Biochemist: The target is a ribosomal-protein-alanine N-acetyltransferase from Maritalea: MLKLATDRLYLRPPQMDDAAAIAAALSRYEVAKDMAHVPHPYSLEDAQAWLERQPQISPPYGQKFAIFTHEDQFCGMTGFTEREELPSLGYYMHPDFWGQGLMTEANWALIKWLFNGPGAPKITSGVFDYNIASLKVQQKLGFQTVGQSQVQSLAQNKEFAHIDTELTKDAFENAAPTLATLRKNT

The starting design is an antibody Fv: VH: QVHLVQSGSELKKPGASVKVSCKASGYTFTSGVIKWVRQAPGQGLEWMGWINSYTGKPAYAQGFTGRFVFSLDTSVDTAFLEISSLKTEDTGIYYCATRVPVEVDEYGRLKDTIDVWGRGTLVTVSS VL: QSVLTQPPSASGTPGQSVNISCSGSSSKIRDNYNYWYQQLPGTAPKLLIYRNNERPSGVPDRFSGSKSDTSASLAISGLRSEDEADYYCATLNKIKYTALFGGGTKLTVL

Predicted structure:
């Protein structure tokens, strides 16, 4: 089983026995409202159905990871969805783990794995424009804004401006010393 | 090499307080958690709770939410357990423990993790 | 606090296999990670099995873990006199990070 690690975290593909933890995180409105495709309310059955749709072996551009502390506490999810033959980054974290630099730390490990292992010409992503915390995560990782779109939030039943971003390997590598320094200081 | 070094045995009377220390070395202290486990004489292990070494935020198991306080001093990489209003049933060995990743490859893949325990601190509460 | 049930004792002879059980509700076993700790007399506990069936470096493969909805099991094959110890199962709730130990099993190697 593929596992990635940081000083504080390990990442592994999600499994069926993660369903309760996934639902506990995504049932929080403050999490769901910032995700385009997460409804509110979000149930255990929604998490189970999502897990059942995951392939037993994911291609790299579709690889998902559950995020844990080294003490095996579930923190959230990160991973790629393939869009137009490129990996598109999406992520969330349970509110109990916010404000600790953990989302940046997890995404750094995932992106390092992708660029140094399977490879990609770039990673795409995007964030609702009101989601300042996620924009800061993307800036720290080296993502650059490339446009805007309108995206529906299922949880809010409304469209919002969505800042479209991209990341190249060079931009990521230029950001890496800053990530190491920030992690030590946060 | 990762070590947790605990303070020495304590002999106390009921009603007193005790503060047990757990000094960490060989890893980045603020990247982990410190767990506390109690073992009364001739009895099994009990989880007391843990403290996040990064935030300093403790979490206590049921039954340990009153007289037990976890704290840190990150300037010397040390965790503390303080027990107030000691009772004779607080007699036991108190362990600290942590889990540390020790090998990660050039792709970020986790290769090895170790579980590290202190040797324990005996606290004896008797009149 | 302990709702994980272990037999208080188990025994075997050198070379045999032994299983130590740990039972509980689905919410304590099925939904949580399961761990096994060995405690030799006068020493701190040592992790033998984590995340249901994984072994840390340095733990021999004659120790193995398995789990069902309401039960976990530690299997020890090729028993040795040095295996005489107390064995604790434990569970961790992945969401709330609340942990429980079983009552422990004293293994005697005759």
């Amino acid at each position: 089983m593929l596992k990635l690690a940081t000083d504080r975290l390990y990442l592994r593909p999600p499994q069926m026995d993660d369903a309760a933890a996934i639902a506990a995180a995504l049932s929080r409105y403050e999490v769901a409202k910032d995700m385009a495709h997460v409804p509110h309310p979000y149930s255990l059955e929604d998490a189970q159905a999502w897990l059942e749709r995951q392939p037993q072996i994911s291609p790299p551009y579709g690889q998902k990871f559950a995020i844990f502390t080294h003490e095996d506490q579930f923190c959230g999810m990160t991973g790629f969805t393939e869009r137009e033959e490129l990996p598109s980054l999406g992520y969330y974290m349970h509110p109990d783990f916010w404000g600790q630099g953990l989302m940046t730390e997890a995404n750094w490990a995932l992106i390092k794995w992708l660029f140094n292992g399977p490879g990609a010409p770039k990673i795409t992503s995007g964030v609702f424009d009101y989601n300042i915390a996620s924009l800061k995560v993307q800036q720290k990782l080296g993502f650059q804004t490339v446009g805007q779109s309108q995206v529906q939030s299922l949880a809010q039943n409304k469209e919002f401006a969505h800042i479209d971003t991209e990341l190249t390997k060079d931009a990521f590598e230029n950001a890496a010393p800053t990530l190491a320094t920030l992690r030590k200081n946060t | 090499q990762v070590h947790l070094v605990q303070s020495g045995s304590e002999l106390k009377k009921p009603g007193a307080s005790v503060k047990v220390s757990c000094k960490a070395s060989g890893y980045t202290f603020t990247s982990g958690v410190i767990k506390w486990v109690r073992q009364a004489p001739g009895q099994g292990l009990e989880w007391m709770g843990w403290i996040n070494s990064y935030t300093g935020k403790p979490a206590y198991a049921q039954g340990f939410t009153g007289r037990f306080v976890f704290s840190l001093d990150t300037s010397v990489d040390t965790a503390f357990l303080e027990i107030s209003s000691l009772k004779t049933e607080d007699t036991g060995i108190y362990y600290c423990a942590t889990r540390v990743p020790v090998e990660v490859d050039e792709y970020g893949r986790l290769k090895d993790t170790i579980d590290v325990w202190g040797r324990g601190t005996l606290v004896t509460v008797s009149s | 606090q302990s709702v994980l049930t272990q037999p208080p004792s188990a025994s075997g002879t050198p070379g045999q296999s032994v299983n130590i059980s740990c039972s509980g509700s689905s919410s304590k076993i099925r939904d949580n990670y399961n761990y096994w700790y060995q405690q030799l007399p006068g020493t701190a506990p040592k992790l033998l099995i984590y995340r249901n069936n994984e072994r840390p470096s340095g733990v021999p493969d004659r120790f193995s873990g398995s789990k069902s909805d309401t039960s976990a099991s530690l299997a020890i094959s090729g028993l040795r006199s040095e295996d005489e110890a107390d064995y604790y199962c434990a569970t961790l709730n992945k969401i709330k990070y609340t942990a429980l130990f079983g009552g422990g099993t004293k293994l005697t190697v005759l």

How does it sit?

Structural biologist: All structures and outcomes here are computed predictions, not measurements. Numbering runs sequentially along each chain. Both chains surround the target's H70–F74 loop, where heavy-chain R99 and light-chain R51 form salt bridges with D72. Heavy-chain G108 and L110 pair backbone to backbone with target A5 and K3, while light-chain K94 reaches target D17 and D18.

Biochemist: Will the target be bound less tightly after heavy-chain V33K/R99H?

Structural biologist: Yes, far less tightly, by prediction. V33 in CDR-H1 rests against target E71, and R99 in CDR-H3 bonds with target H70, E71 and D72. The mutant has no reliable pose. A shorter, mostly neutral histidine probably cannot replace that arginine, though either mutation could be responsible.

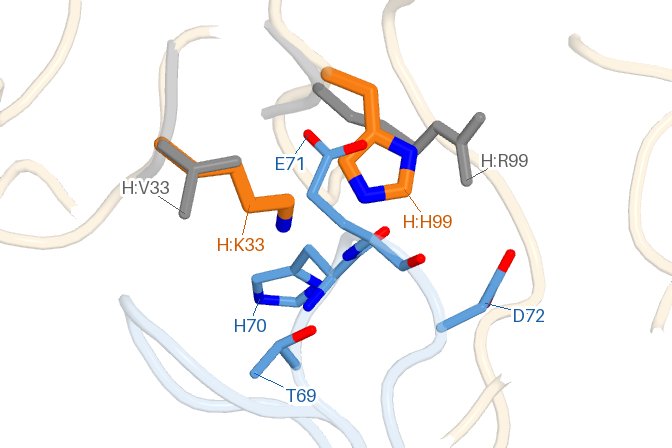
Heavy-chain V33K/R99H overlaid on the earlier pose near target T69–D72, with old side chains gray, new ones orange and target residues blue. These views use one predicted model apiece and draw its polar contacts as dashes; the text follows the consensus of the predictions, so the two can differ.

Biochemist: Does light-chain L92I improve binding?

Structural biologist: No, it is predicted to be roughly neutral, so the incumbent stays. This CDR-L3 leucine lies against target D72, whereas isoleucine only grazes target E71. Heavy-chain L110 also stops packing against target K3. Apparently neither loss costs much.

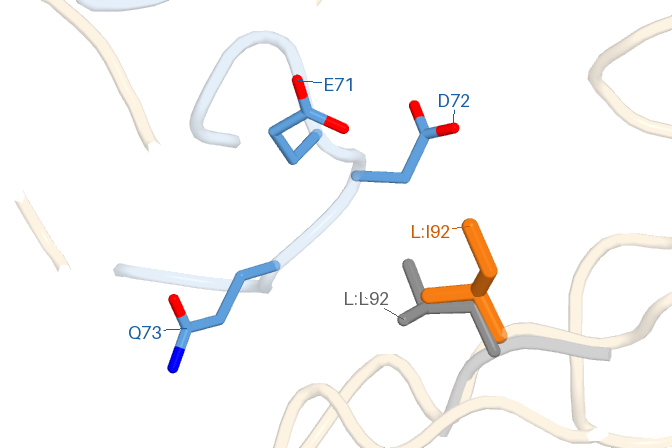
Light-chain L92I beside target E71, D72 and Q73.

Biochemist: Is heavy-chain R99M a favourable change?

Structural biologist: No, the prediction is strongly unfavourable, with no dependable pose. Methionine is long but uncharged, and cannot reproduce arginine's salt bridge to target D72 or its hydrogen bond to the target's H70 backbone. This single mutation suggests that R99 anchors the interface.

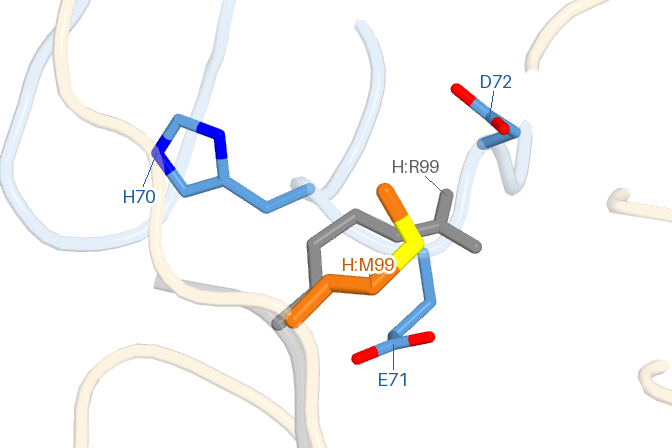
Heavy-chain R99M overlaid on the earlier pose near target H70, E71 and D72.

Biochemist: Should heavy-chain R109N with light-chain I95F/Y97T bind worse than the incumbent?

Structural biologist: Yes, it is expected to bind far worse. In the incumbent, heavy-chain R109 touches target L2, light-chain I95 lies on the target's helical A20, A21 and A24, and light-chain Y97 hydrogen-bonds to target E71. Phenylalanine might crowd that helix, but the mutant cannot be placed confidently and the three effects cannot be separated.

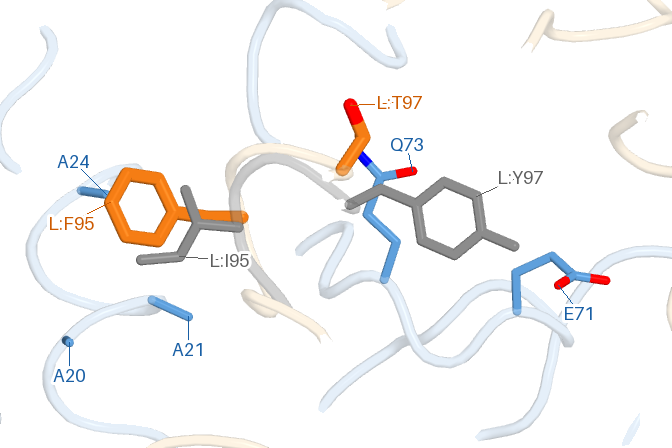
Light-chain I95F/Y97T with target A20, A21, A24, E71 and Q73.

Biochemist: Will light-chain Y33F loosen binding?

Structural biologist: No, predicted binding tightens, making this the incumbent. Without its hydroxyl, the CDR-L1 ring gives up a hydrogen bond to target R12, stays against target D72 and gains target F68. Light-chain N52 and K67 pick up polar contacts with target D17, while heavy-chain Y54 leaves target Q100. Aromatic packing seems to suit this spot better than the hydrogen bond.

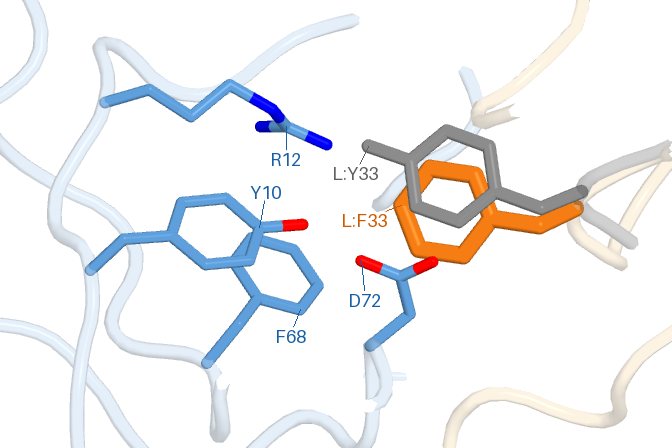
Light-chain Y33F among target Y10, R12, F68 and D72.

Biochemist: Does light-chain Y35L improve binding?

Structural biologist: No, modelled binding worsens. Tyrosine hydrogen-bonds to target D72, while the shorter, nonpolar leucine makes no lasting contact. Light-chain L92 loses that aspartate too. Heavy-chain Y54 gains packing with target Q100 and T186, apparently too little to compensate.

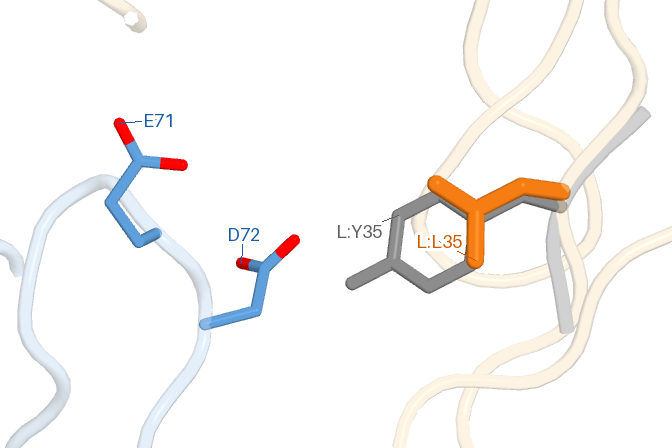
Light-chain Y35L near target E71 and D72.

Biochemist: Would you call heavy-chain L110E favourable?

Structural biologist: No, it is computed to be unfavourable. This CDR-H3 leucine lies across target K3 and A5 and pairs with the K3 backbone. Glutamate keeps only the A5 contact and forms no salt bridge with the lysine. Leucine's packing may hold the two backbones together.

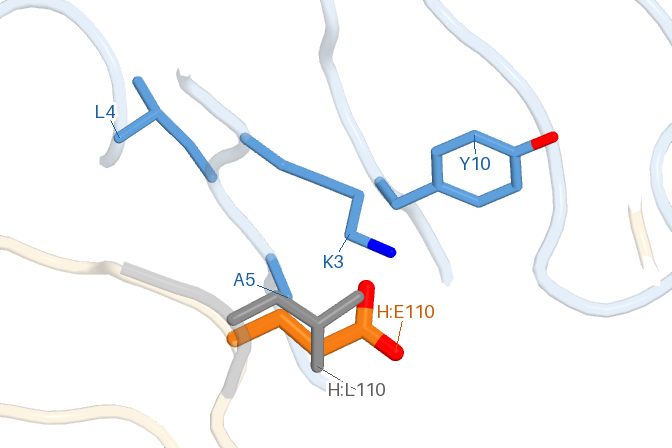
Heavy-chain L110E beside target K3, L4, A5 and Y10.

Biochemist: Should light-chain R51K/Y97V bind worse than the incumbent?

Structural biologist: Yes, far worse in the prediction, with no trustworthy pose. R51 in CDR-L2 both hydrogen-bonds to target Y10 and pairs with target D72. Lysine keeps the charge but lacks the broad guanidinium group that probably serves both partners. Valine also removes the hydroxyl that meets target E71, so the blame remains uncertain.

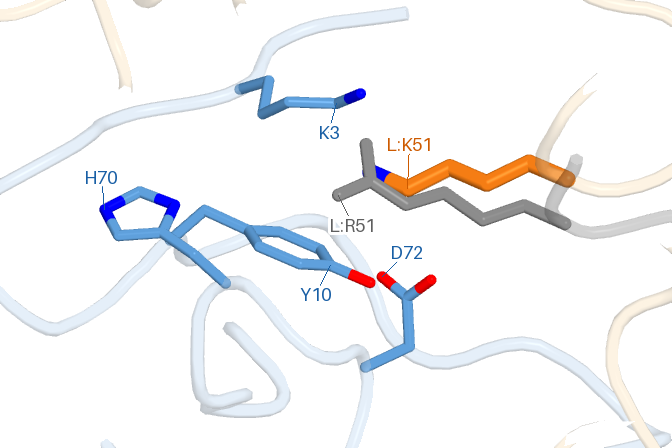
Light-chain R51K among target K3, Y10, H70 and D72.

Biochemist: Will the target be held less tightly after heavy-chain S53A with light-chain D31G?

Structural biologist: No, more tightly as modelled, and both carry forward. Heavy-chain position 53 has no stable target contact either way. Light-chain D31 touches target A20, whereas glycine bonds through its backbone to target D17. Hydrogen bonds from heavy-chain S31 and light-chain N52 to the target disappear. Removing a negative charge near target D17 and D18 plausibly helps, but neither mutation is tested alone.

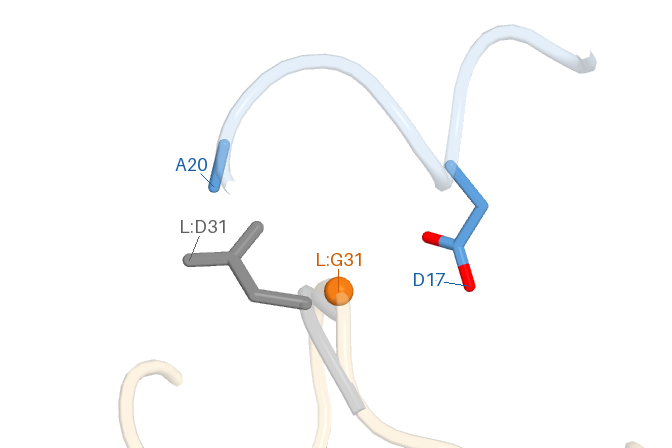
Light-chain D31G near target D17 and A20.

Biochemist: Does heavy-chain P101V with light-chain F33Y/K96N improve binding?

Structural biologist: No, predicted binding weakens. Valine meets target H70 as proline does, and light-chain position 96 only brushes target Q73 either way. The restored tyrosine trades target F68 for R12, while light-chain G31 loses its hydrogen bond and K94 its salt bridge to target D17. Undoing the earlier aromatic gain is a likely cause.

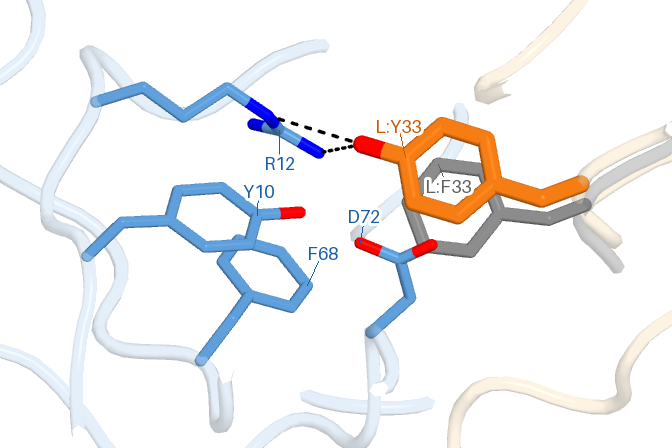
Light-chain F33Y with target Y10, R12, F68 and D72.

Biochemist: Is heavy-chain S31F/T55Q/L110I favourable?

Structural biologist: No, it is predicted to be very unfavourable. Phenylalanine touches target R8 as well as D7, and glutamine retains target Q100. Isoleucine keeps target A5 and reaches Y10, but loses both packing and backbone pairing with K3. The salt bridge from light-chain K94 to target D17 also goes. The lost pairing echoes heavy-chain L110E and suggests leucine's shape matters, although the other mutations may contribute.

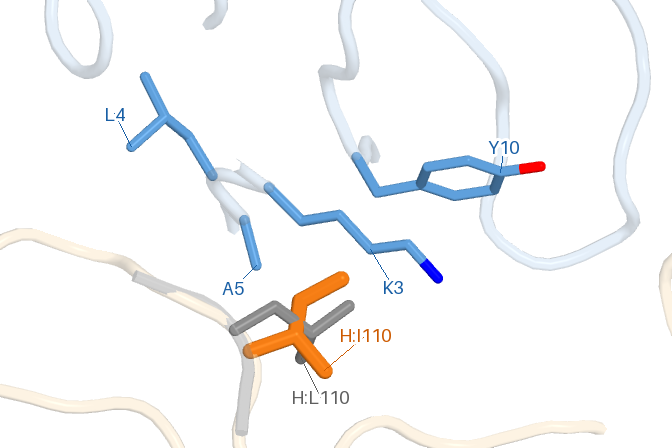
Heavy-chain L110I beside target K3, L4, A5 and Y10.

Biochemist: Should light-chain F33Y/K96N alone bind worse than the incumbent?

Structural biologist: Yes, worse binding is expected. Tyrosine again swaps target F68 for R12, asparagine still only skims target Q73, and the same two bonds to target D17 vanish. So the setback does not require heavy-chain P101V.

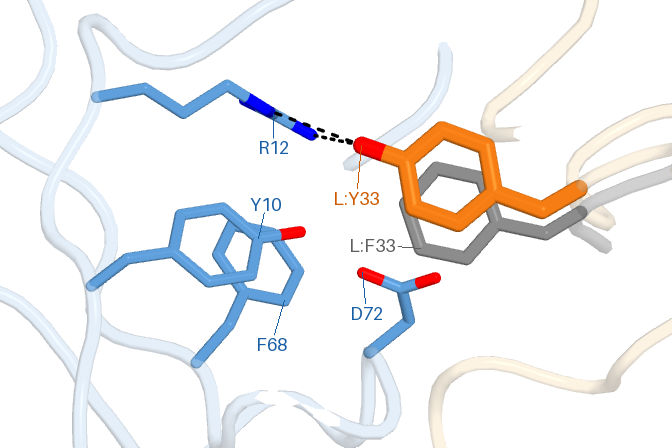
Light-chain F33Y amid target Y10, R12, F68 and D72.

Biochemist: Will heavy-chain V33A/P101V/R109I weaken binding?

Structural biologist: No, computed binding strengthens, and all three join the incumbent. Alanine still meets target E71, and valine target H70. Isoleucine keeps arginine's contact with target L2 and adds W113, a hydrophobic pairing that may explain the gain, though it is not isolated. Target E71 loses its packing with heavy-chain K35 and its hydrogen bond from light-chain Y97, so those appear dispensable.

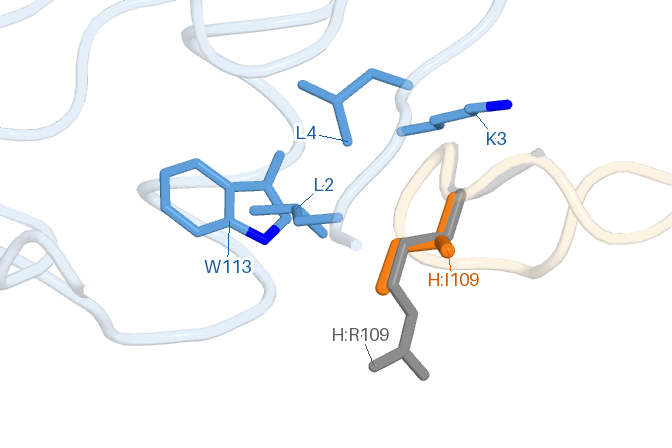
Heavy-chain R109I near target L2, K3, L4 and W113.

Biochemist: Does heavy-chain G32S/T113Q with light-chain Y97G improve binding?

Structural biologist: Yes, by prediction, and the mutant is kept. Neither heavy-chain position steadily touches the target beforehand. Now serine grazes target H70 and E71, and glutamine hydrogen-bonds to H70. Glycine gives up tyrosine's packing against target E71 and Q73, and light-chain K94 leaves target A21, but the light-chain K96 backbone gains a bond to Q73. Added flexibility may let CDR-L3 settle, though no single mutation can take the credit.

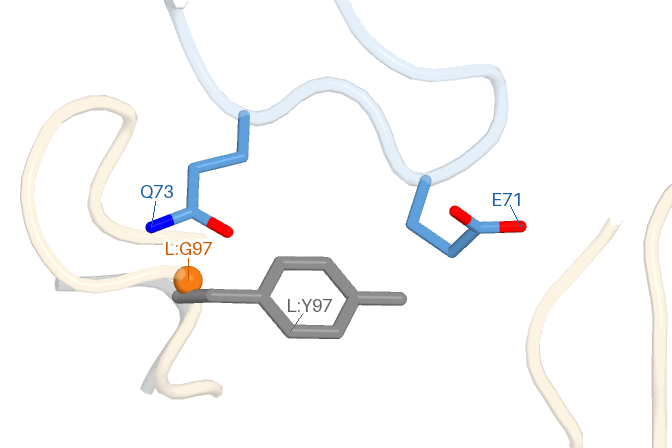
Light-chain Y97G beside target E71 and Q73.

Biochemist: Which design is best overall?

Structural biologist: That one, with a confidently modelled interface and far better predicted binding than the start. It carries heavy-chain G32S/V33A/S53A/P101V/R109I/T113Q and light-chain D31G/Y33F/Y97G: VH: QVHLVQSGSELKKPGASVKVSCKASGYTFTSSAIKWVRQAPGQGLEWMGWINAYTGKPAYAQGFTGRFVFSLDTSVDTAFLEISSLKTEDTGIYYCATRVVVEVDEYGILKDQIDVWGRGTLVTVSS VL: QSVLTQPPSASGTPGQSVNISCSGSSSKIRGNFNYWYQQLPGTAPKLLIYRNNERPSGVPDRFSGSKSDTSASLAISGLRSEDEADYYCATLNKIKGTALFGGGTKLTVL

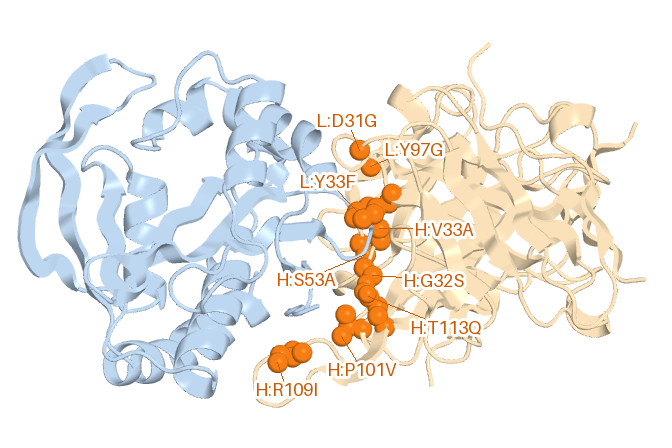
The whole final complex, with the target pale blue, the binder pale orange and side chains that differ from the start as orange spheres.

Biochemist: What does this target want from a binder?

Structural biologist: The predictions favour surrounding target D72 with arginines at heavy-chain 99 and light-chain 51 and tyrosine at light-chain 35. They prefer phenylalanine at light-chain 33, against target F68, and leucine at heavy-chain 110, where the backbones pair. More tentatively, they favour a hydrophobic residue at heavy-chain 109 and glycine at light-chain 31, with light-chain K67 and K94 facing the acidic patch around target D17. Light-chain 97 need not be aromatic. They argue against removing target D72's polar partners, restoring the hydroxyl at light-chain 33, or putting an acidic, and perhaps a beta-branched, side chain at heavy-chain 110.